# Tuning a nanobody against a bacterial UPF0102 protein

Our target is DXA10_02605, a bacterial protein of the UPF0102 family.

Here is its sequence: MTTKEIGDFGEKAAEDYLVEMDYLILERNYRLKFGEIDIIAAKDGGLVFVEVKTRKSNLFGEPSEYVDRKKQERVKKAAMVYADVENTDMRFDVIEVFYEEKNGELFLVKVNHIENAF

And here is our starting nanobody: QLQLVETGGGLVKPGGSLRLSCVVSGFNLRISYMAWVRQAPGKELEWVSSITAKLGTIYYEDSVKGRFTISTDNAKNTLYLQMSSLKPEDTAVYYCARVSPRRPRSVGGVDHWGQGTQVTVSS

The target's site is a hydrophobic patch of strand residues, Leu24, Leu26, Ala42 and Leu47, bordered by acidic Glu20, Asp22, Asp44 and Asp84. The nanobody meets it with CDR1 (including positions 27 to 33), CDR2 (52 to 55) and CDR3 (98 to 102). Every structure and change in binding here is computed rather than measured.

Substitutions are always in the binder, and each variant is built on, and compared with, the best design so far.

## 1. Ile31 to Leu, Thr52 to Val, Ser100 to Phe

With Ile31 to Leu, Thr52 to Val and Ser100 to Phe, the complex is predicted to hold about as tightly as before. Val52 settles against the target's Leu24, but Leu31 keeps only Leu47 of its target partners, and Phe100 gives up a hydrogen bond to target Asp22. Gains and losses may cancel. We keep the starting design.

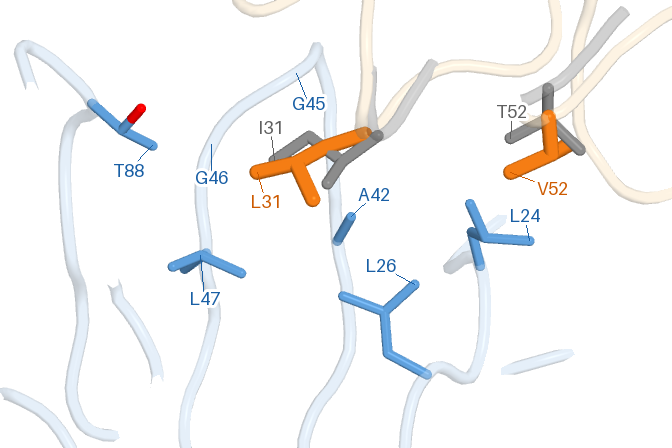
Ile31 to Leu and Thr52 to Val, old side chains gray and new ones orange, with target residues including Leu24 and Leu47 in blue. Dashes in these pictures mark polar contacts in a single prediction; the text follows the consensus of the predictions, so the two can differ.

## 2. Asn28 to Arg, Pro101 to His

In silico, Asn28 to Arg with Pro101 to His should lower affinity sharply. Asn28 hydrogen-bonds to the target's Gly45 and Thr88, while Pro101 rests on its Asp22, Tyr23 and Leu24. The variant has no reliable placement, and either substitution could be responsible.

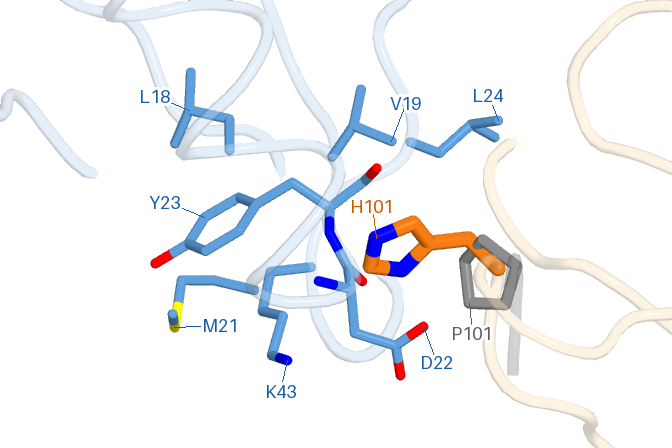
Pro101 to His, overlaid on the earlier pose, near target Asp22, Tyr23 and Leu24.

## 3. Phe27 to Trp, Ser32 to Asn

The variant with Phe27 to Trp and Ser32 to Asn seems, as modelled, to bind less strongly. Phe27 lies against the target's Gly45, whereas tryptophan finds no steady partner, and position 32 only grazes the target either way. The binder's Arg98 also loses its salt bridge to target Asp44, so added bulk may unsettle this edge.

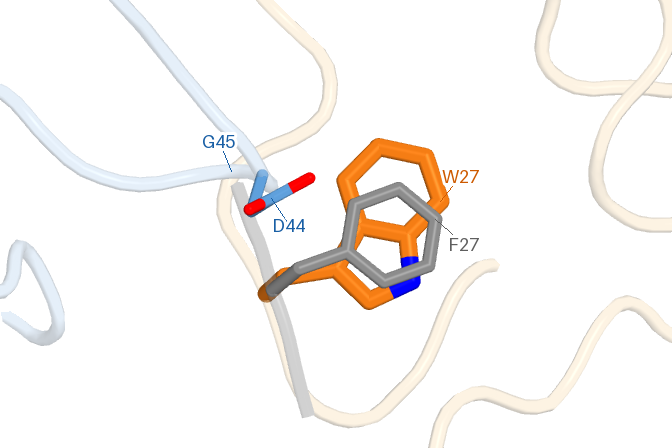
Phe27 to Trp beside target Asp44 and Gly45.

## 4. Ser100 to Asp

Ser100 to Asp yields a binder expected to grip far less firmly. Serine hydrogen-bonds to the target's Asp22, and with aspartate no convincing complex emerges. Repulsion between neighboring carboxylates is the likely reason.

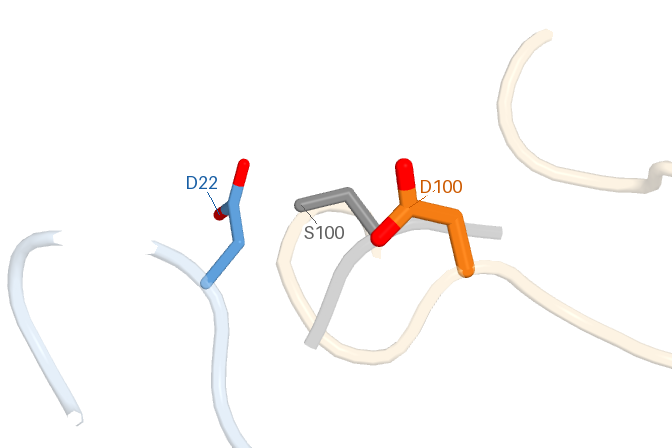
Ser100 to Asp beside target Asp22.

## 5. Arg30 to Gln, Ile31 to Gln, Lys54 to Phe

Arg30 to Gln, Ile31 to Gln and Lys54 to Phe bring a large predicted regression. We remove the charge that pairs with the target's Asp84, a hydrophobic side chain on its leucine patch, and a lysine against its Tyr82. The resulting pose is uncertain, and we cannot divide the blame.

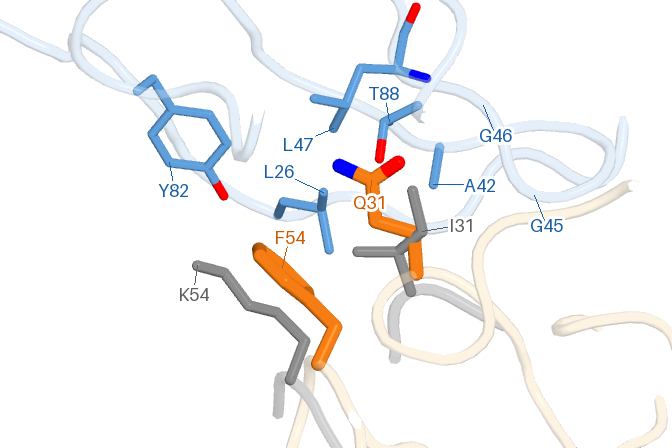
Ile31 to Gln and Lys54 to Phe, overlaid on the earlier pose, near target Leu26, Leu47 and Tyr82.

## 6. Phe27 to Arg, Ile31 to Tyr, Ser100 to Arg

Predicted binding after Phe27 to Arg, Ile31 to Tyr and Ser100 to Arg is stronger. Arg27 trades contact with the target's Gly45 for a salt bridge and hydrogen bond to Asp44. Tyr31 still touches target Leu47 and adds hydrogen bonds to Asp84, while Arg100 leans on target Asp22.

The binder's Lys54 also gains a salt bridge to target Asp84, although Asn28 in CDR1 loses its hydrogen bonds. Positive charges and hydrogen-bond donors plausibly suit the acidic rim. We carry all three substitutions forward, crediting none alone.

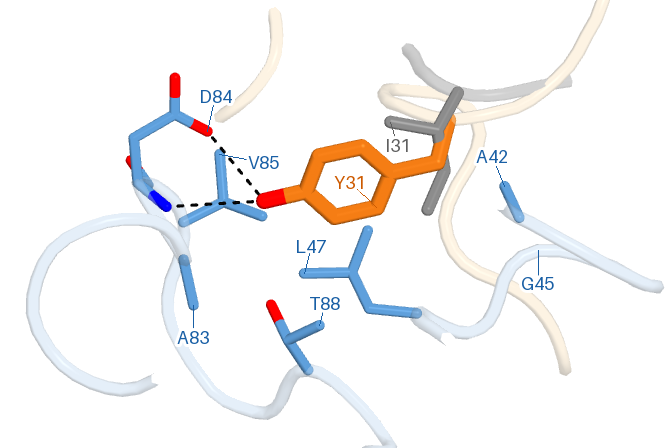
Ile31 to Tyr among target Leu47, Asp84, Val85 and Thr88.

## 7. Arg27 to Tyr

With Arg27 to Tyr, the complex is predicted to hold less tightly. The ring lies against the target's Asp44 and Gly45, but that packing apparently does not replace arginine's salt bridge and hydrogen bond in this design.

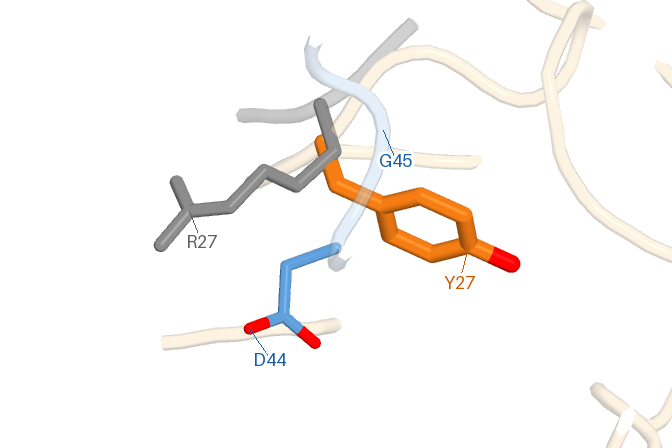
Arg27 to Tyr beside target Asp44 and Gly45.

## 8. Arg100 to Ser, Arg102 to Met

In silico, Arg100 to Ser with Arg102 to Met should greatly lower affinity. Both arginines touch the target's Asp22, and Arg102 forms a salt bridge with its Glu20. The variant finds no dependable pose, perhaps because this acidic stretch loses both positive partners.

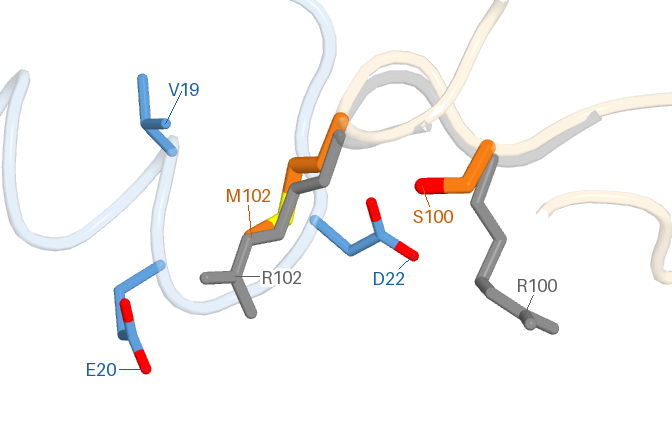
Arg100 to Ser and Arg102 to Met, overlaid on the earlier pose, near target Val19, Glu20 and Asp22.

## 9. Arg30 to Ser, Arg100 to Phe

The variant with Arg30 to Ser and Arg100 to Phe seems, by computation, to bind much less strongly. Positive charge disappears beside the target's Asp84 and Asp22, and the binder cannot be placed with confidence. Phe100 is tolerated in variant 1, which hints at Arg30 without isolating it.

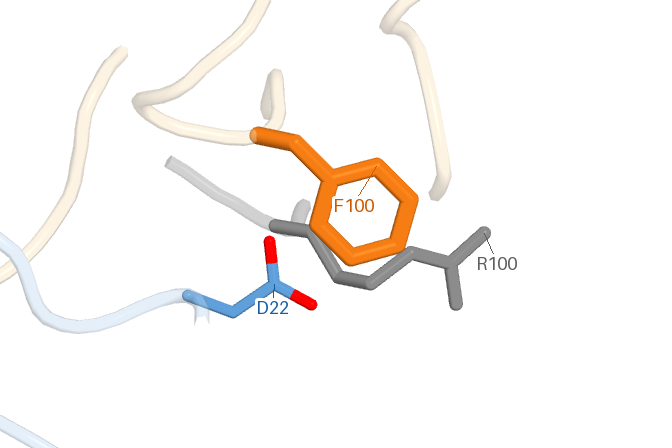
Arg100 to Phe beside target Asp22.

## 10. Tyr33 to Trp

Tyr33 to Trp yields a binder expected to grip about as firmly. Tyrosine rests on the target's Leu24 and tryptophan only brushes it, suggesting that this contact contributes little. We do not adopt this variant.

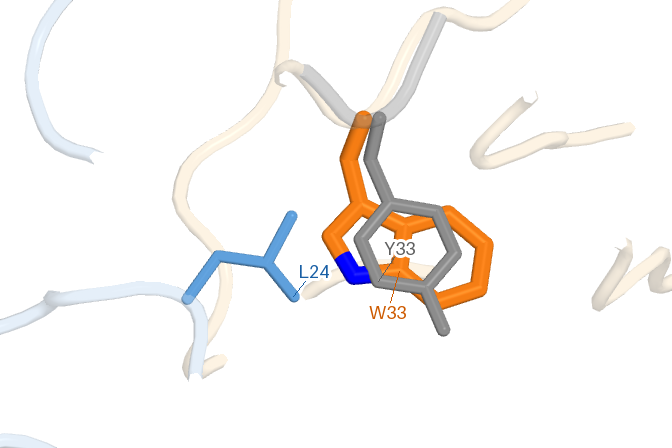
Tyr33 to Trp beside target Leu24.

## 11. Thr52 to Val

Thr52 to Val is a predicted improvement on the best design so far. Threonine hardly reaches the target's Leu24, whereas valine sits against it. Exchanging a hydroxyl for a methyl keeps the shape and probably suits this greasy surface better. Nearby, the binder's Lys54 gains a hydrogen bond to the backbone of target Tyr82. We carry Val52 forward.

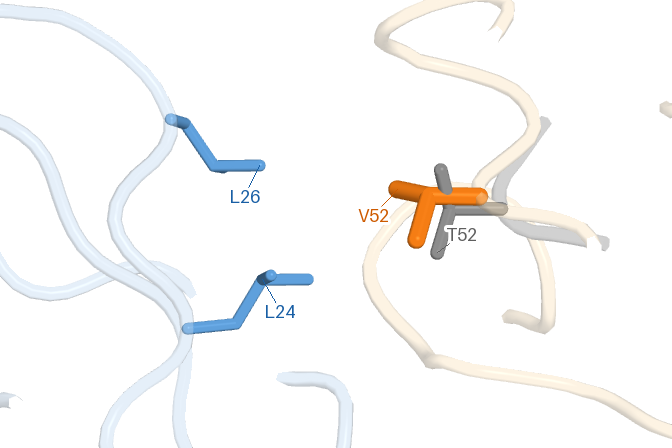
Thr52 to Val beside target Leu24 and Leu26.

## 12. Lys54 to Ile, Arg102 to Tyr

Computed binding after Lys54 to Ile and Arg102 to Tyr is far weaker. Neither new side chain can make the old salt bridges, to the target's Asp84 and Glu20 respectively. Either loss, or both, might explain why no clear pose remains.

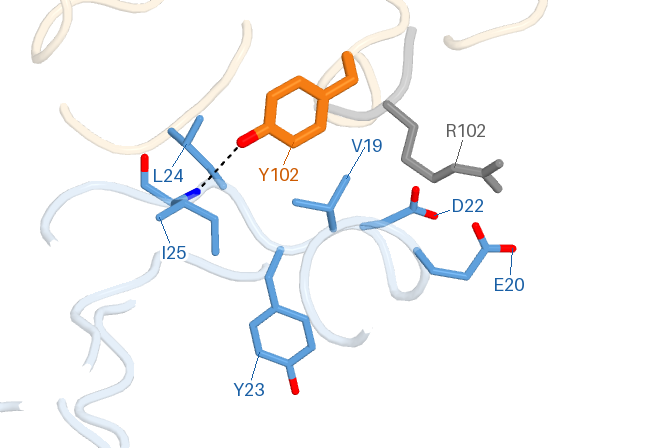
Arg102 to Tyr near target Val19, Glu20 and Asp22.

## 13. Arg27 to Phe, Tyr31 to Ile, Leu55 to Glu

With Arg27 to Phe, Tyr31 to Ile and Leu55 to Glu, the complex is predicted to hold far less tightly. We remove polar partners for the target's Asp44 and Asp84, and put a charge where leucine covers its Leu26. Any of these could hurt, and the new contacts are too uncertain to read.

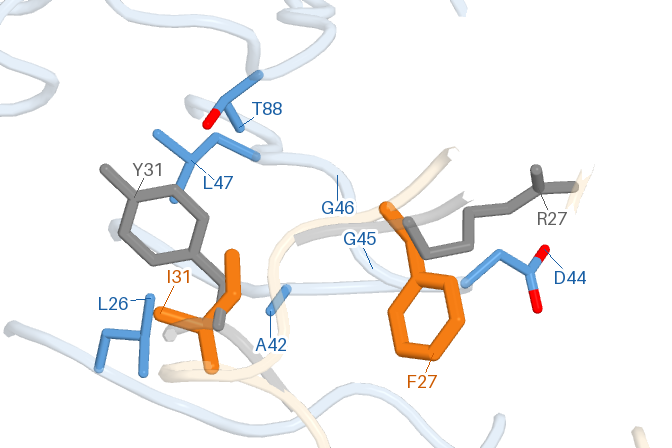
Tyr31 to Ile and Arg27 to Phe near target Leu26, Asp44 and Leu47.

## 14. Tyr31 to Ile

In silico, Tyr31 to Ile alone should lower affinity steeply. Isoleucine cannot supply tyrosine's hydrogen bonds to the target's Asp84, and no trustworthy pose survives. Since isoleucine is the starting residue, the remodelled interface seems to have come to depend on tyrosine.

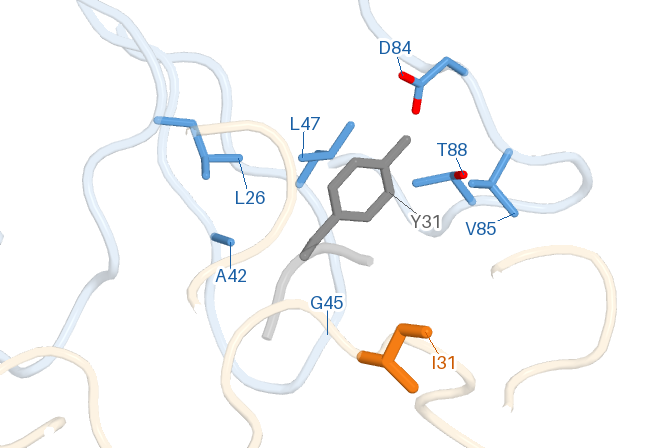
Tyr31 to Ile, overlaid on the earlier pose, near target Leu47, Asp84 and Thr88.

## 15. Pro101 to Gly

The Pro101 to Gly variant seems, as modelled, to bind far less strongly. Proline's ring fits against the target's Asp22, Tyr23 and Leu24 and restrains its own backbone. Glycine offers neither surface nor stiffness, which may be why the binder has no settled placement.

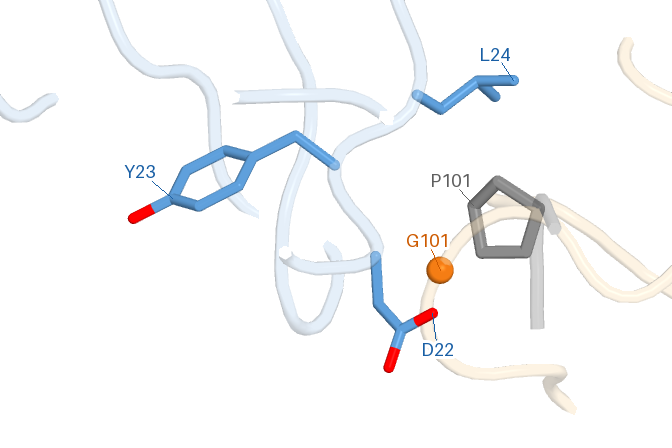
Pro101 to Gly beside target Asp22, Tyr23 and Leu24.

## 16. Asn28 to Phe

Asn28 to Phe yields a binder predicted to grip about as firmly. Asparagine by now only skims the target. Phenylalanine lies on the target's Asp44 and Gly45, but the binder's Arg27 loses its hold on Asp44. It looks like an even trade, and we keep Asn28.

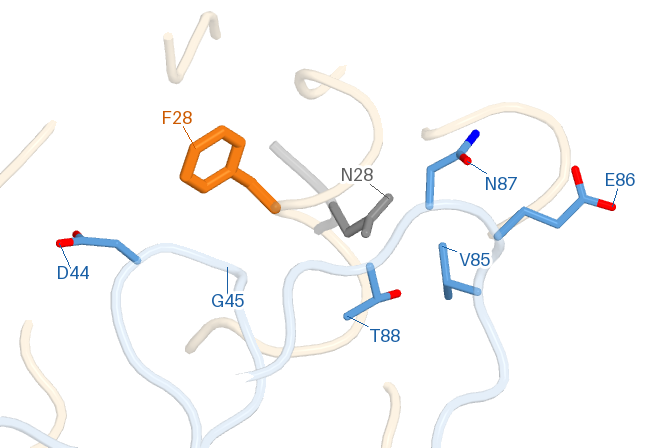
Asn28 to Phe near target Asp44, Gly45 and Val85.

## 17. Arg27 to Phe

Arg27 to Phe makes essentially no change to predicted binding. The salt bridge and hydrogen bond to the target's Asp44 vanish, leaving only a glancing contact, so they appear dispensable here. The contacts do not explain why tyrosine fares worse in variant 7. We keep Arg27.

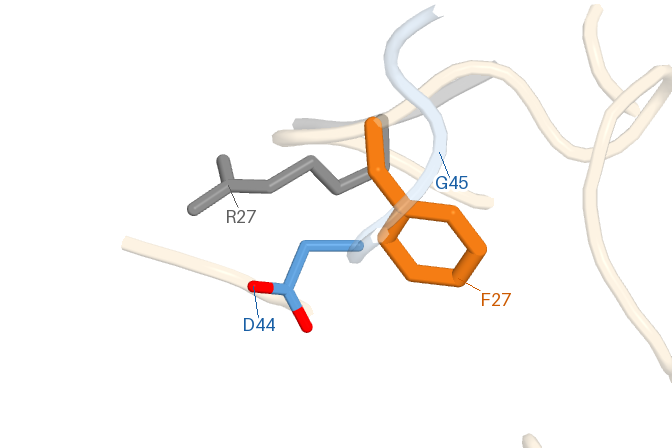
Arg27 to Phe beside target Asp44 and Gly45.

## 18. Tyr33 to Trp, Val99 to Leu

Predicted binding after Tyr33 to Trp and Val99 to Leu is stronger, and we keep both. Trp33 loosens contact with the target's Leu24, and position 99 has no steady target partner before or after, so the contacts leave this gain unexplained. Trp33 alone is neutral in variant 10, but that design lacks Val52, so we cannot credit Leu99 by itself.

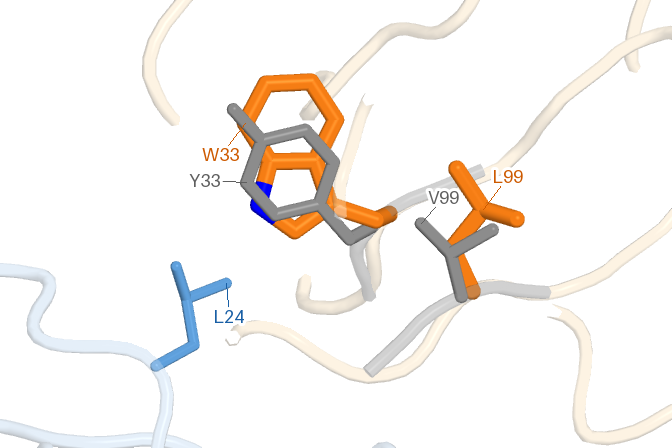
Tyr33 to Trp and Val99 to Leu, with target Leu24.

## What this target wants

Variant 18 is the best overall, with a confidently modelled interface and far better predicted binding than the start. It carries Arg27, Tyr31, Trp33, Val52, Leu99 and Arg100.

Here is its sequence: QLQLVETGGGLVKPGGSLRLSCVVSGRNLRYSWMAWVRQAPGKELEWVSSIVAKLGTIYYEDSVKGRFTISTDNAKNTLYLQMSSLKPEDTAVYYCARLRPRRPRSVGGVDHWGQGTQVTVSS

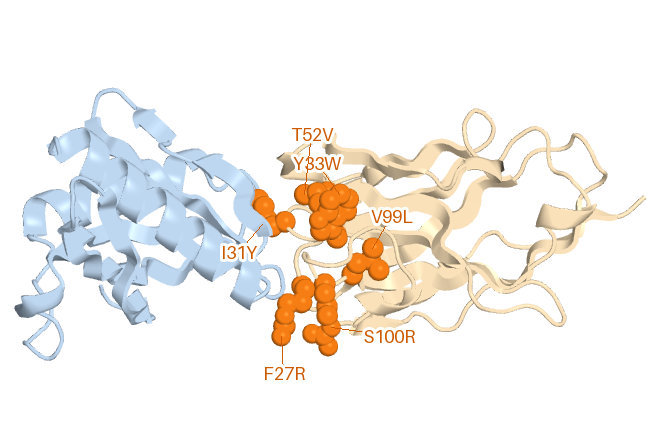
The final complex, target pale blue and binder pale orange, with side chains that differ from the start as orange spheres.

The predictions favor a hydrophobic center: the binder's Val52 and rigid Pro101 on target Leu24, with Leu55 on target Leu26. At binder position 31 they favor tyrosine, which both covers the target's Leu47 and hydrogen-bonds to its Asp84.

Around that center they favor positive charge, with the binder's Arg30 and Lys54 at target Asp84 and its Arg102 at target Glu20 and Asp22, although that evidence comes from combined substitutions. Arginine at binder position 27 suits target Asp44, but phenylalanine can serve about as well. Trp33 and Leu99 help as a pair, perhaps indirectly.

The predictions argue against an acidic residue at binder position 100, glycine at 101, a return to isoleucine at 31, and stripping several positive charges from the loops that face the acidic rim.